Designing a nanobody against a bacterial mRNA interferase

The starting design is a nanobody modelled against the loops and a helix of a bacterial mRNA interferase. Every structure and outcome described here comes from computation, not from measurement.

Target: MNAMTIRRWSIYRANLDPVIGSEQGKSRPVLVISEDAINDLLNIVNVIPITTRKPGRRVFPNEVLIPANNFGLASESIILCHQIRTLDKQRLSSLYGAVTDSGKQVEVLDALCFQLGIDRA

Starting design: QVQLVESGGGLVQAGGSLRLSCAASGSISRMQWAGWYRQAPGKQREVVATSYDDDFIYYADSVKGRFTISRDNDKNTVDLQMNNLKPEDTADYYCRAFIRTSSGRSLFYWGQGTQVTVSS

Backbone model:
């Protein structure tokens, strides 16, 4: 298997198992959020799991909504910024697409700041 | 520029009540989350109550049943009703909110604080 070049803002399929309790598991789309300089240096990446939005599901300040048919995702989806993970690159497989919109990228960063309680001055 | 301004602090006897109010002003699209923190002299700042809408409310154990947080999203305010006050509630009280501005950015903001003194 040829080594993949993994880029920030790309969405890959990843196996998140094993997990326990309320941790987001299973094979699903994940958003790569670690910087590319670090992605090239280490065997790990930092990712955010993505789930399909069910009707009536609220979207909280630590989450980001992706409308259907965007970035390689067919269904309306939620980026779960409270479920950030460190994964070995071997867990990543097929590429769905990438979050190429700068406004959406800022939404993700703002949601992470909410989750971590980071004041930006 | 977004600003948070607290009001309603003051001196009150033990067992009494106060209502604190925090008003957000500026180019605000949505107050997504808000809360009250306090800092007593010589202590670290601690969370008192937080609210994401009316459905997801947190209270510190020391204030449960005595304090009530509420929001008015039309007025961009968050209030803290403080009942059965105790001397240990004496502190500077600070409003904190996560606000989406008209530019589309969402950030935390702090107020300047309001003093509450509870006498025995």
């Amino acid at each position: 298997m040829n080594a993949m070049t993994i880029r920030r803002w790309s969405i890959y399929r990843a196996n998140l198992d094993p997990v326990i309790g309320s941790e987001q598991g299973k094979s699903r789309p994940v958003l790569v959020i670690s910087e590319d300089a670090i992605n090239d240096l280490l065997n790990i990446v930092n990712v955010i799991p993505i789930t399909t939005r069910k009707p009536g599901r609220r979207v909280f300040p630590n989450e980001v909504l992706i409308p259907a048919n965007n970035f390689g995702l067919a269904s309306e989806s939620i980026i779960l910024c409270h479920q950030i993970r460190t994964l070995d690159k071997q867990r990543l497989s097929s590429l769905y697409g990438a979050v190429t919109d700068s406004g959406k990228q800022v939404e993700v960063l703002d949601a992470l700041c909410f989750q971590l309680g980071i004041d930006r001055a | 520029q977004v600003q948070l301004v607290e009001s309603g602090g003051g001196l009150v006897q033990a067992g009494g009540s106060l209502r604190l109010s925090c008003a957000a002003s500026g180019s605000i699209s949505r107050m997504q989350w808000a809360g009250w923190y306090r800092q007593a002299p010589g202590k670290q700042r601690e969370v008192v109550a937080t609210s994401y809408d009316d459905d997801f409310i947190y209270y510190a154990d020391s204030v449960k049943g005595r304090f009530t947080i509420s929001r008015d999203n039309d007025k961009n305010t968050v209030d803290l009703q403080m009942n059965n006050l105790k001397p240990e509630d004496t502190a500077d009280y600070y409003c904190r909110a996560f606000i989406r501005t008209s530019s589309g950015r969402s950030l935390f903001y702090w107020g300047q604080g309001t003093q509450v003194t509870v006498s025995s």

Numbering runs sequentially along each chain, not by an antibody scheme. The binder's CDR2 loop meets the target loop carrying Arg58, Phe60 and Pro61. CDR3 lies along the target helix bearing Asp110 and Phe114 and reaches Asp119 beyond it, while binder Trp33 in CDR1 also rests on Phe114. Below, swapped residues always belong to the binder, and the residues they touch belong to the target. The starting design is the current lead at the outset.

1. Problem: Arg105 forms a salt bridge with Asp110 and rests on Val106, near the like-charged target Arg120, which Leu107 grazes. What follows from Arg105 to Glu with Leu107 to Ser? Solution: The variant is predicted to bind far more weakly and cannot be placed reliably. Glutamate might suit Arg120, but probably repels Asp110.

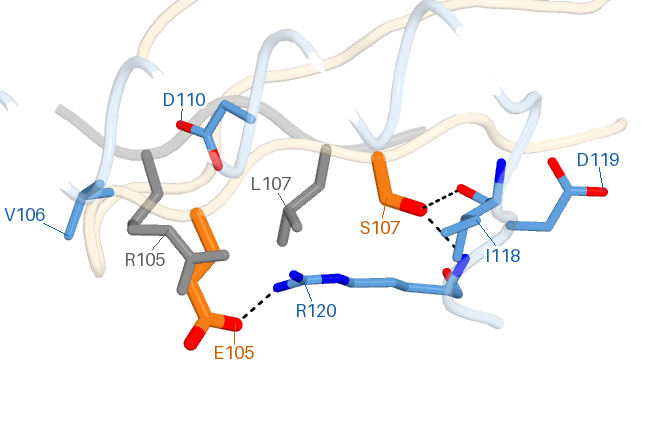
Arg105 to Glu and Leu107 to Ser near target Asp110 and Arg120, with old side chains gray, new ones orange and target residues blue. Each close-up shows one of several predicted models, with close polar atoms joined by dashes; the text goes by what most predictions agree on, which may be fewer bonds.

2. Problem: Ser102 has no lasting contact, while Ser106 lies against Asp110 and hydrogen-bonds to it through its own backbone. How do Ser102 to Leu and Ser106 to Arg fare? Solution: This design is predicted to bind more tightly and becomes the current lead. Arg106 keeps those contacts and adds hydrogen bonds to the backbones of Pro61 and Glu107, while Leu102 finds no partner. Arginine's reach, linking target loop and helix, may explain the gain, though neither swap is tested alone.

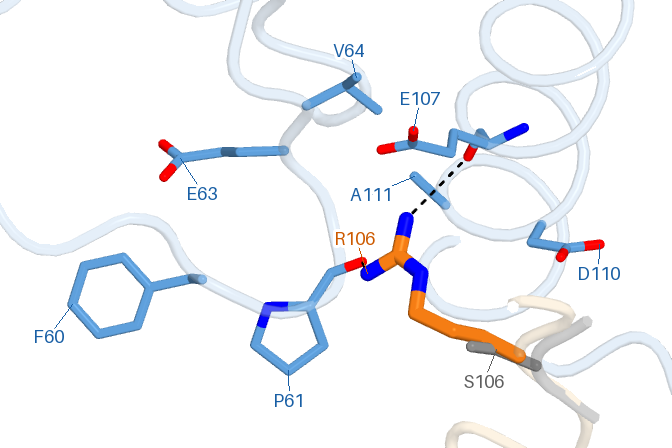
Ser106 to Arg near target Pro61, Glu107 and Asp110.

3. Problem: Gln32 only brushes Pro61, and Leu107 skims Asp110 and Arg120. What do Gln32 to Met and Leu107 to Trp do? Solution: Predicted binding is far weaker, with no dependable placement. Tryptophan's bulk may disturb CDR3, but such light contacts do not explain the loss.

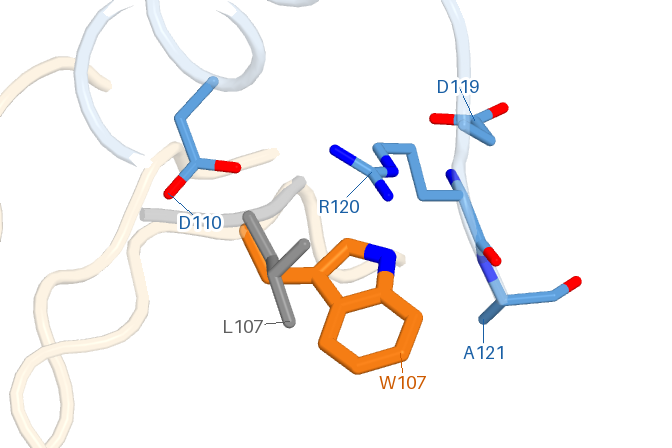
Leu107 to Trp near target Asp110 and Arg120.

4. Problem: Arg105 pairs with Asp110, and Arg106 bonds to the backbones of Pro61 and Glu107. What happens with Arg105 to Glu and Arg106 to His? Solution: The design is predicted to bind far more weakly, and its position is uncertain. Removing two positive charges and adding a negative one probably sits badly with this acidic stretch of helix.

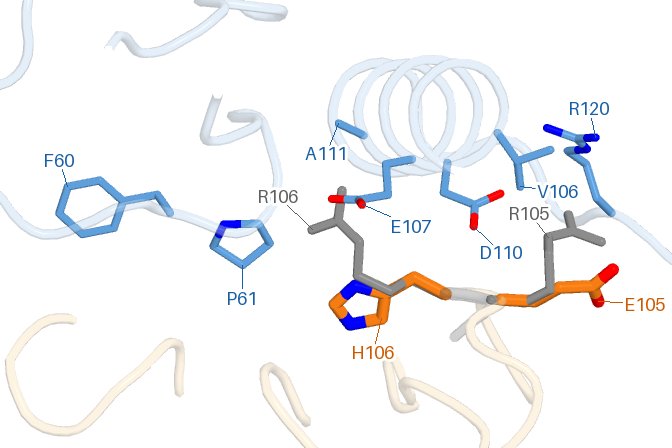
Arg105 to Glu and Arg106 to His, overlaid on the earlier design's pose, near target Glu107 and Asp110.

5. Problem: Phe98 rests against Pro61 and Phe114, and Arg106 links Pro61, Glu107 and Asp110. What comes of Phe98 to Trp with Arg106 to Phe? Solution: Modelled binding falls sharply, and no clear arrangement emerges. Phenylalanine cannot supply arginine's side-chain hydrogen bonds, and tryptophan may crowd position 98.

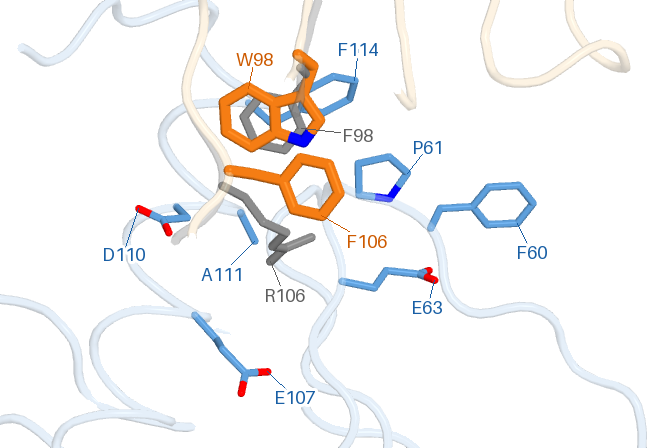
Phe98 to Trp and Arg106 to Phe near target Pro61, Asp110 and Phe114.

6. Problem: Arg96 forms a salt bridge with Asp119 and bonds to the backbone of Gly117, while Arg105 pairs with Asp110. How do Arg96 to Asn and Arg105 to Tyr compare? Solution: The variant is predicted to bind far more weakly and has no trustworthy placement. Neither neutral replacement can form a salt bridge, a likely cause.

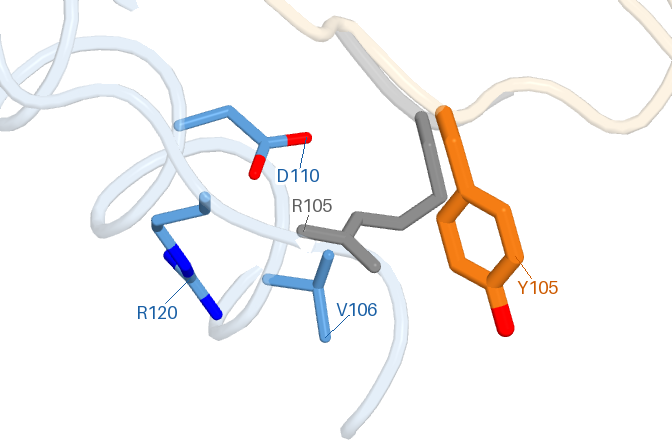
Arg105 to Tyr, overlaid on the earlier design's pose, near target Val106, Asp110 and Arg120.

7. Problem: Phe56 lies against Phe60, and Arg106 engages Pro61, Glu107 and Asp110. What results from Phe56 to Asn and Arg106 to Asn? Solution: This design is predicted to bind more weakly. Asn56 merely grazes Arg58, Asn106 keeps only the Asp110 contacts, and binder Asp55 loses its salt bridge to Arg58. Asparagine seems too polar for the first site and too short for the second.

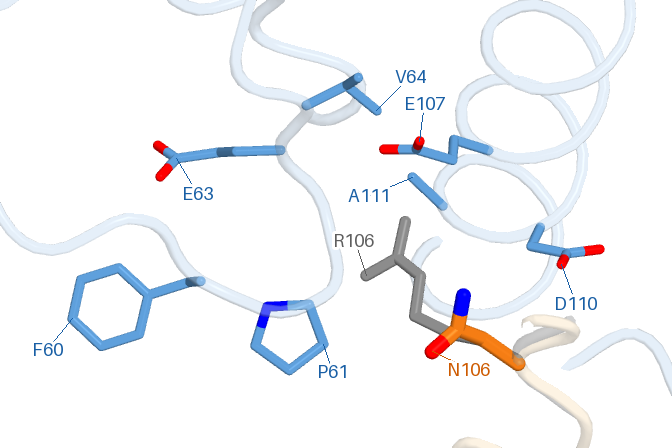
Arg106 to Asn near target Pro61, Glu107 and Asp110.

8. Problem: Arg30 has no steady partner, and Tyr52 leans on Phe60 and Pro61. What do Arg30 to Ser and Tyr52 to Leu bring? Solution: The result is predicted to bind more tightly, so both swaps join the current lead. Leu52 touches the same pair, and Ser30 remains free. Leucine may fit this nonpolar patch better, but the contacts do not reveal which swap helps.

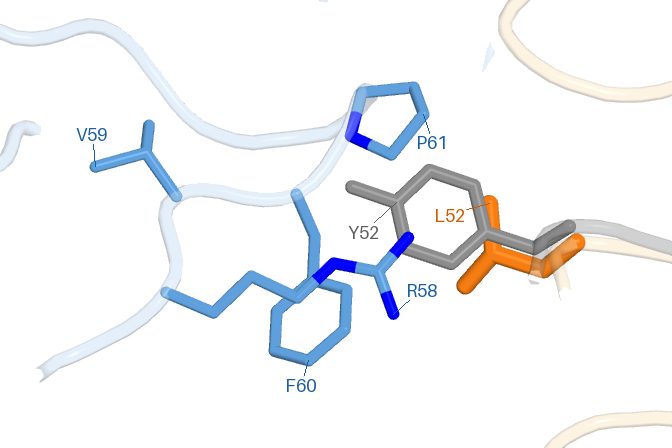
Tyr52 to Leu near target Phe60 and Pro61.

9. Problem: Leu52 covers Phe60 and Pro61, while Arg106 bonds to Pro61, Glu107 and Asp110. What about Leu52 to Tyr with Arg106 to Tyr? Solution: Binding is predicted to be far weaker, with no reliable placement. Earlier leads accommodate Tyr52, so suspicion falls mainly on replacing the flexible, charged Arg106 with a rigid ring.

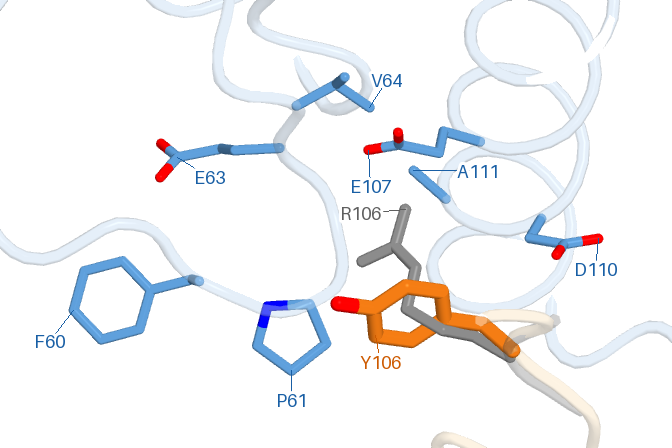
Arg106 to Tyr, overlaid on the earlier design's pose, near target Pro61, Glu107 and Asp110.

10. Problem: Asp53 forms a salt bridge with Arg58, and Phe98 touches Pro61 and Phe114. How do Asp53 to Glu and Phe98 to Tyr fare? Solution: The variant is predicted to bind more weakly. Both keep their partners, Glu53 adds contact with Phe60, and Tyr98 bonds to the backbone of Asp110. Elsewhere in the binder, Gln32 settles onto Pro61, but Leu52 leaves Phe60 and Arg106 stops packing against Asp110. The larger side chains may displace their neighbours.

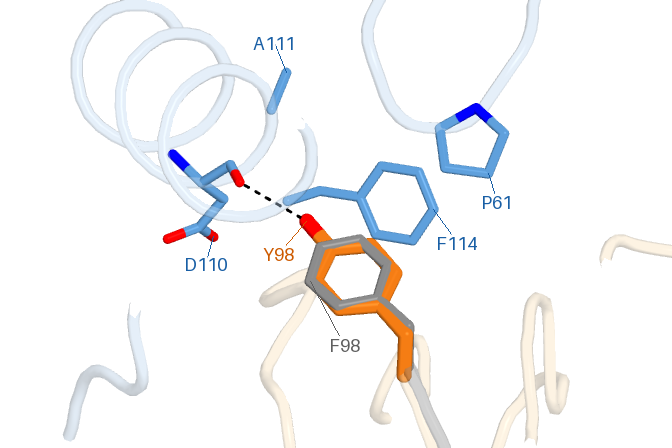
Phe98 to Tyr near target Pro61, Asp110 and Phe114.

11. Problem: Asp53 pairs with Arg58, and Arg105 with Asp110. What follows from Asp53 to Met and Arg105 to Pro? Solution: Weaker binding is predicted. Met53 lies on Phe60 and Pro61, binder Gln32 presses on Pro61, and Pro105 scarcely reaches Val106 and Asp110. The added packing apparently fails to repay the lost salt bridges.

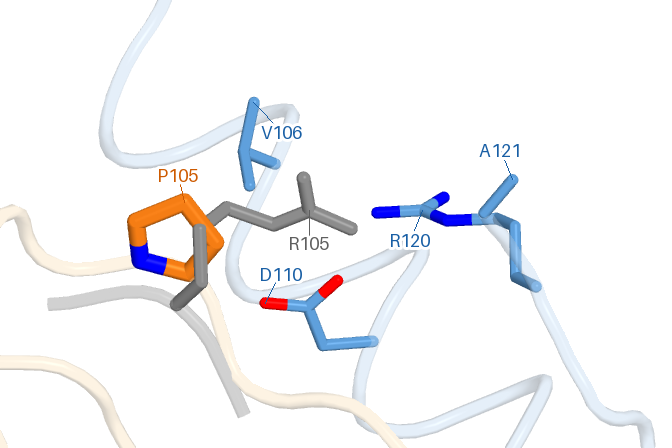
Arg105 to Pro near target Val106 and Asp110.

12. Problem: Phe98 and Phe108 both meet Phe114, and also touch Pro61 and Gly117 respectively. What do Phe98 to Tyr and Phe108 to Trp do? Solution: The design is predicted to bind far more weakly, and its position is unresolved. Tyr98 still allows a defined interface in trial 10, suggesting that tryptophan, or the two larger rings together, crowds Phe114.

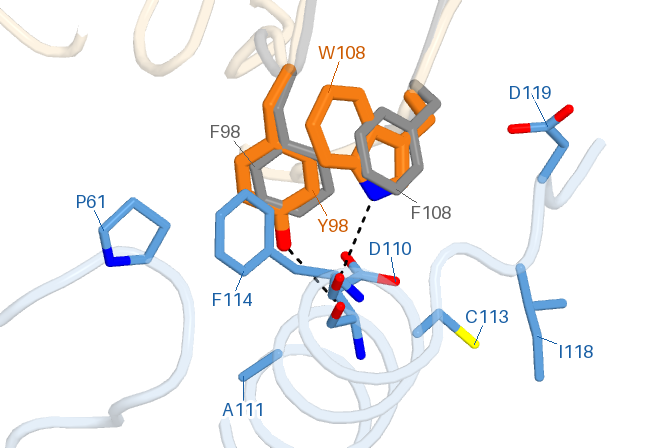
Phe98 to Tyr and Phe108 to Trp near target Pro61 and Phe114.

13. Problem: Phe98 sits on Pro61 and Phe114, and Arg105 contacts Val106 and Asp110. What happens with Phe98 to Arg and Arg105 to Lys? Solution: Computed binding drops steeply, leaving no credible arrangement. Lysine preserves the charge at 105, so putting arginine on a nonpolar patch seems the likelier cause, although both may contribute.

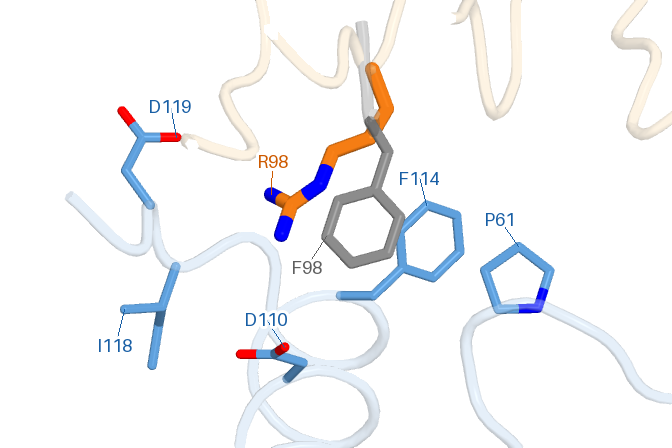
Phe98 to Arg near target Pro61 and Phe114.

14. Problem: Phe56 touches Phe60, and Arg106 spans Pro61, Glu107 and Asp110. What comes of Phe56 to Ile with Arg106 to Val? Solution: This variant is predicted to bind far more weakly and cannot be positioned with confidence. Isoleucine keeps position 56 nonpolar, whereas valine lacks arginine's reach and charge, which probably matters more.

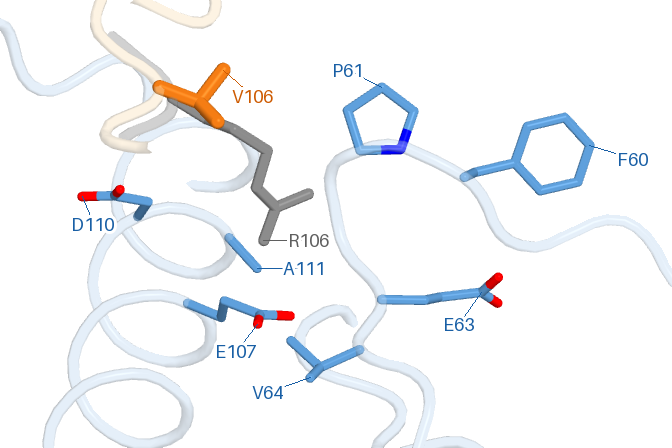
Arg106 to Val near target Pro61, Glu107 and Asp110.

15. Problem: Leu52 rests on Phe60 and Pro61, and Arg105 engages Val106 and Asp110. How do Leu52 to Gln and Arg105 to Asn compare? Solution: Far weaker binding is predicted. Gln52 retains only Pro61, and Asn105 just brushes Val106 and Asp110. Losing nonpolar packing and a salt bridge together probably loosens both CDR2 and CDR3.

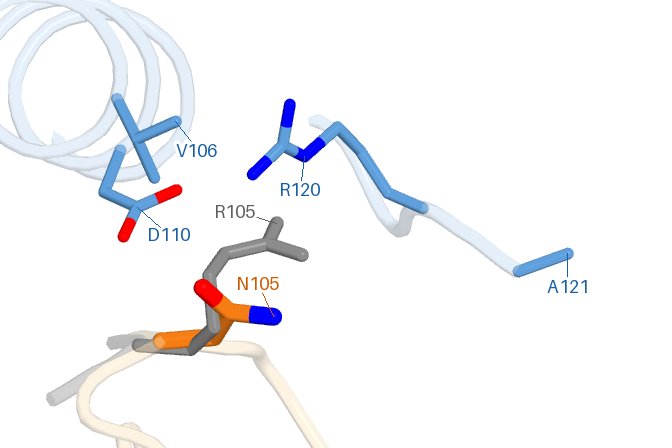
Arg105 to Asn near target Val106 and Asp110.

16. Problem: Trp33 lies against Phe114, and Arg96 holds Gly117 and Asp119. What results from Trp33 to Tyr and Arg96 to Tyr? Solution: The design is predicted to bind far more weakly, without a dependable placement. Tyr96 cannot form the salt bridge, and the smaller ring at 33 may cover Phe114 less well.

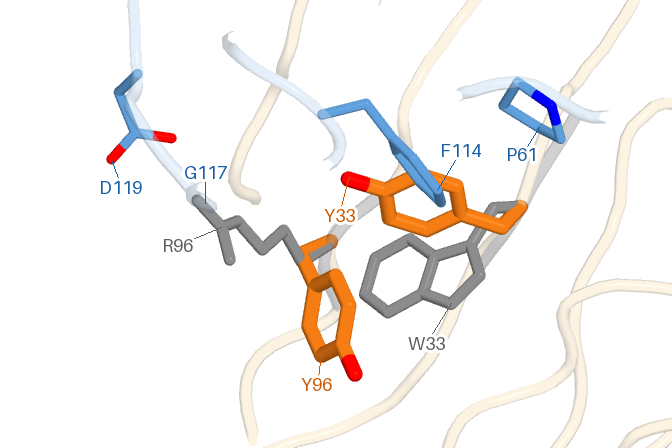
Trp33 to Tyr and Arg96 to Tyr, overlaid on the earlier design's pose, near target Phe114, Gly117 and Asp119.

17. Problem: Gln32 grazes Pro61, and Phe56 leans on Phe60. What do Gln32 to Leu and Phe56 to Ile bring? Solution: This design is predicted to bind more tightly and becomes the current lead. Leu32 and Ile56 make the same contacts as before, leaving the gain unexplained. Since Ile56 is tolerated here, Val106 looks the more likely culprit in trial 14.

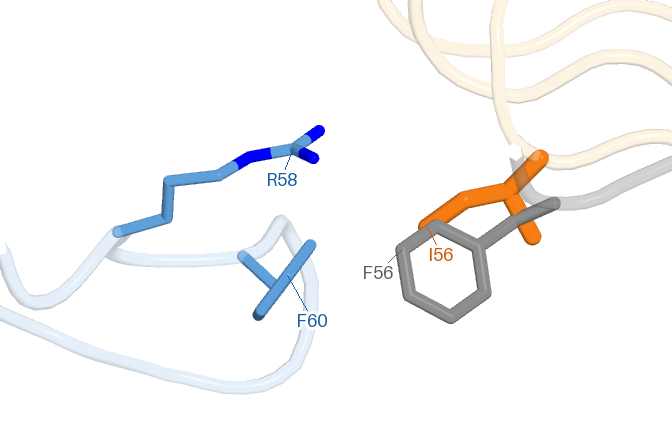
Phe56 to Ile near target Arg58 and Phe60.

18. Problem: Ser29 has no lasting contact, and Phe108 rests on Phe114 and Gly117. How do Ser29 to Arg and Phe108 to Tyr fare? Solution: Predicted binding is about the same, and the current lead stays. Arg29 finds no partner, while Tyr108 keeps the packing and bonds to the backbone of Phe114. That bond may only repay the cost of taking the hydroxyl out of water.

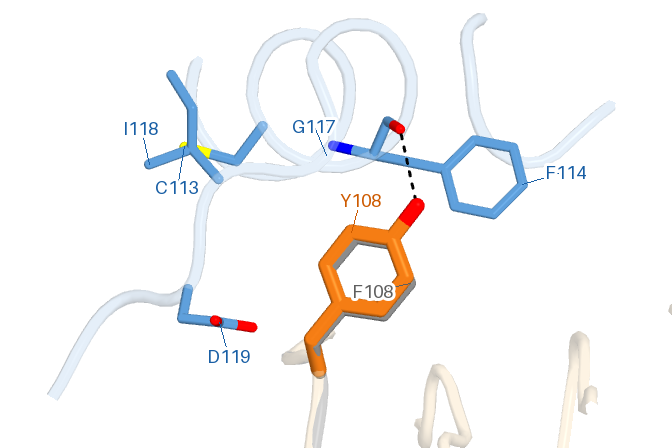
Phe108 to Tyr near target Phe114 and Gly117.

The best design comes from trial 17 and is predicted to bind far more tightly than the start, with a confidently modelled interface. It carries Arg30 to Ser, Gln32 to Leu, Tyr52 to Leu, Phe56 to Ile, Ser102 to Leu and Ser106 to Arg.

Final design: QVQLVESGGGLVQAGGSLRLSCAASGSISSMLWAGWYRQAPGKQREVVATSLDDDIIYYADSVKGRFTISRDNDKNTVDLQMNNLKPEDTADYYCRAFIRTLSGRRLFYWGQGTQVTVSS

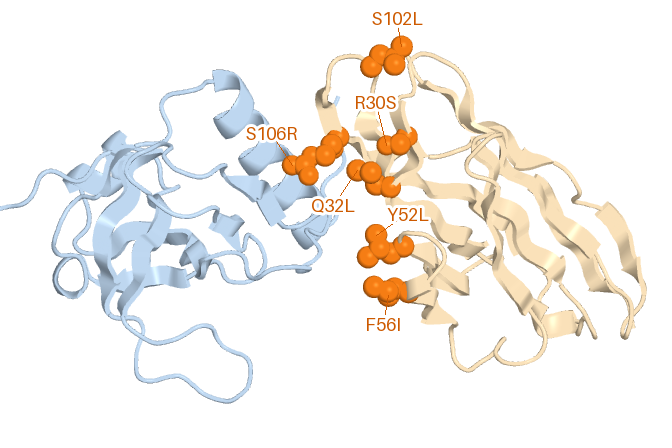
The whole final complex, with the target pale blue, the binder pale orange and side chains that differ from the start as orange spheres.

The predictions favor arginines facing the target's acidic residues: binder Arg96 at Asp119, supported by a hydrogen bond from binder Trp110, and Arg105 and Arg106 at Asp110. In the final model Arg106 also bonds to the backbone of target Glu107, though no longer to Pro61. The charges reverse in CDR2, where binder Asp53 and Asp55 pair with target Arg58.

The favored packing uses aliphatic side chains at binder positions 52 and 56 against target Phe60, and binder rings Trp33, Phe98 and Phe108 around target Phe114, with tyrosine apparently tolerated at 108. Because swaps come in pairs, these individual preferences remain inferences. The predictions argue against replacing the interface arginines, putting polar or charged groups on the nonpolar patches, enlarging Phe98, or introducing tryptophan at binder position 107 or 108.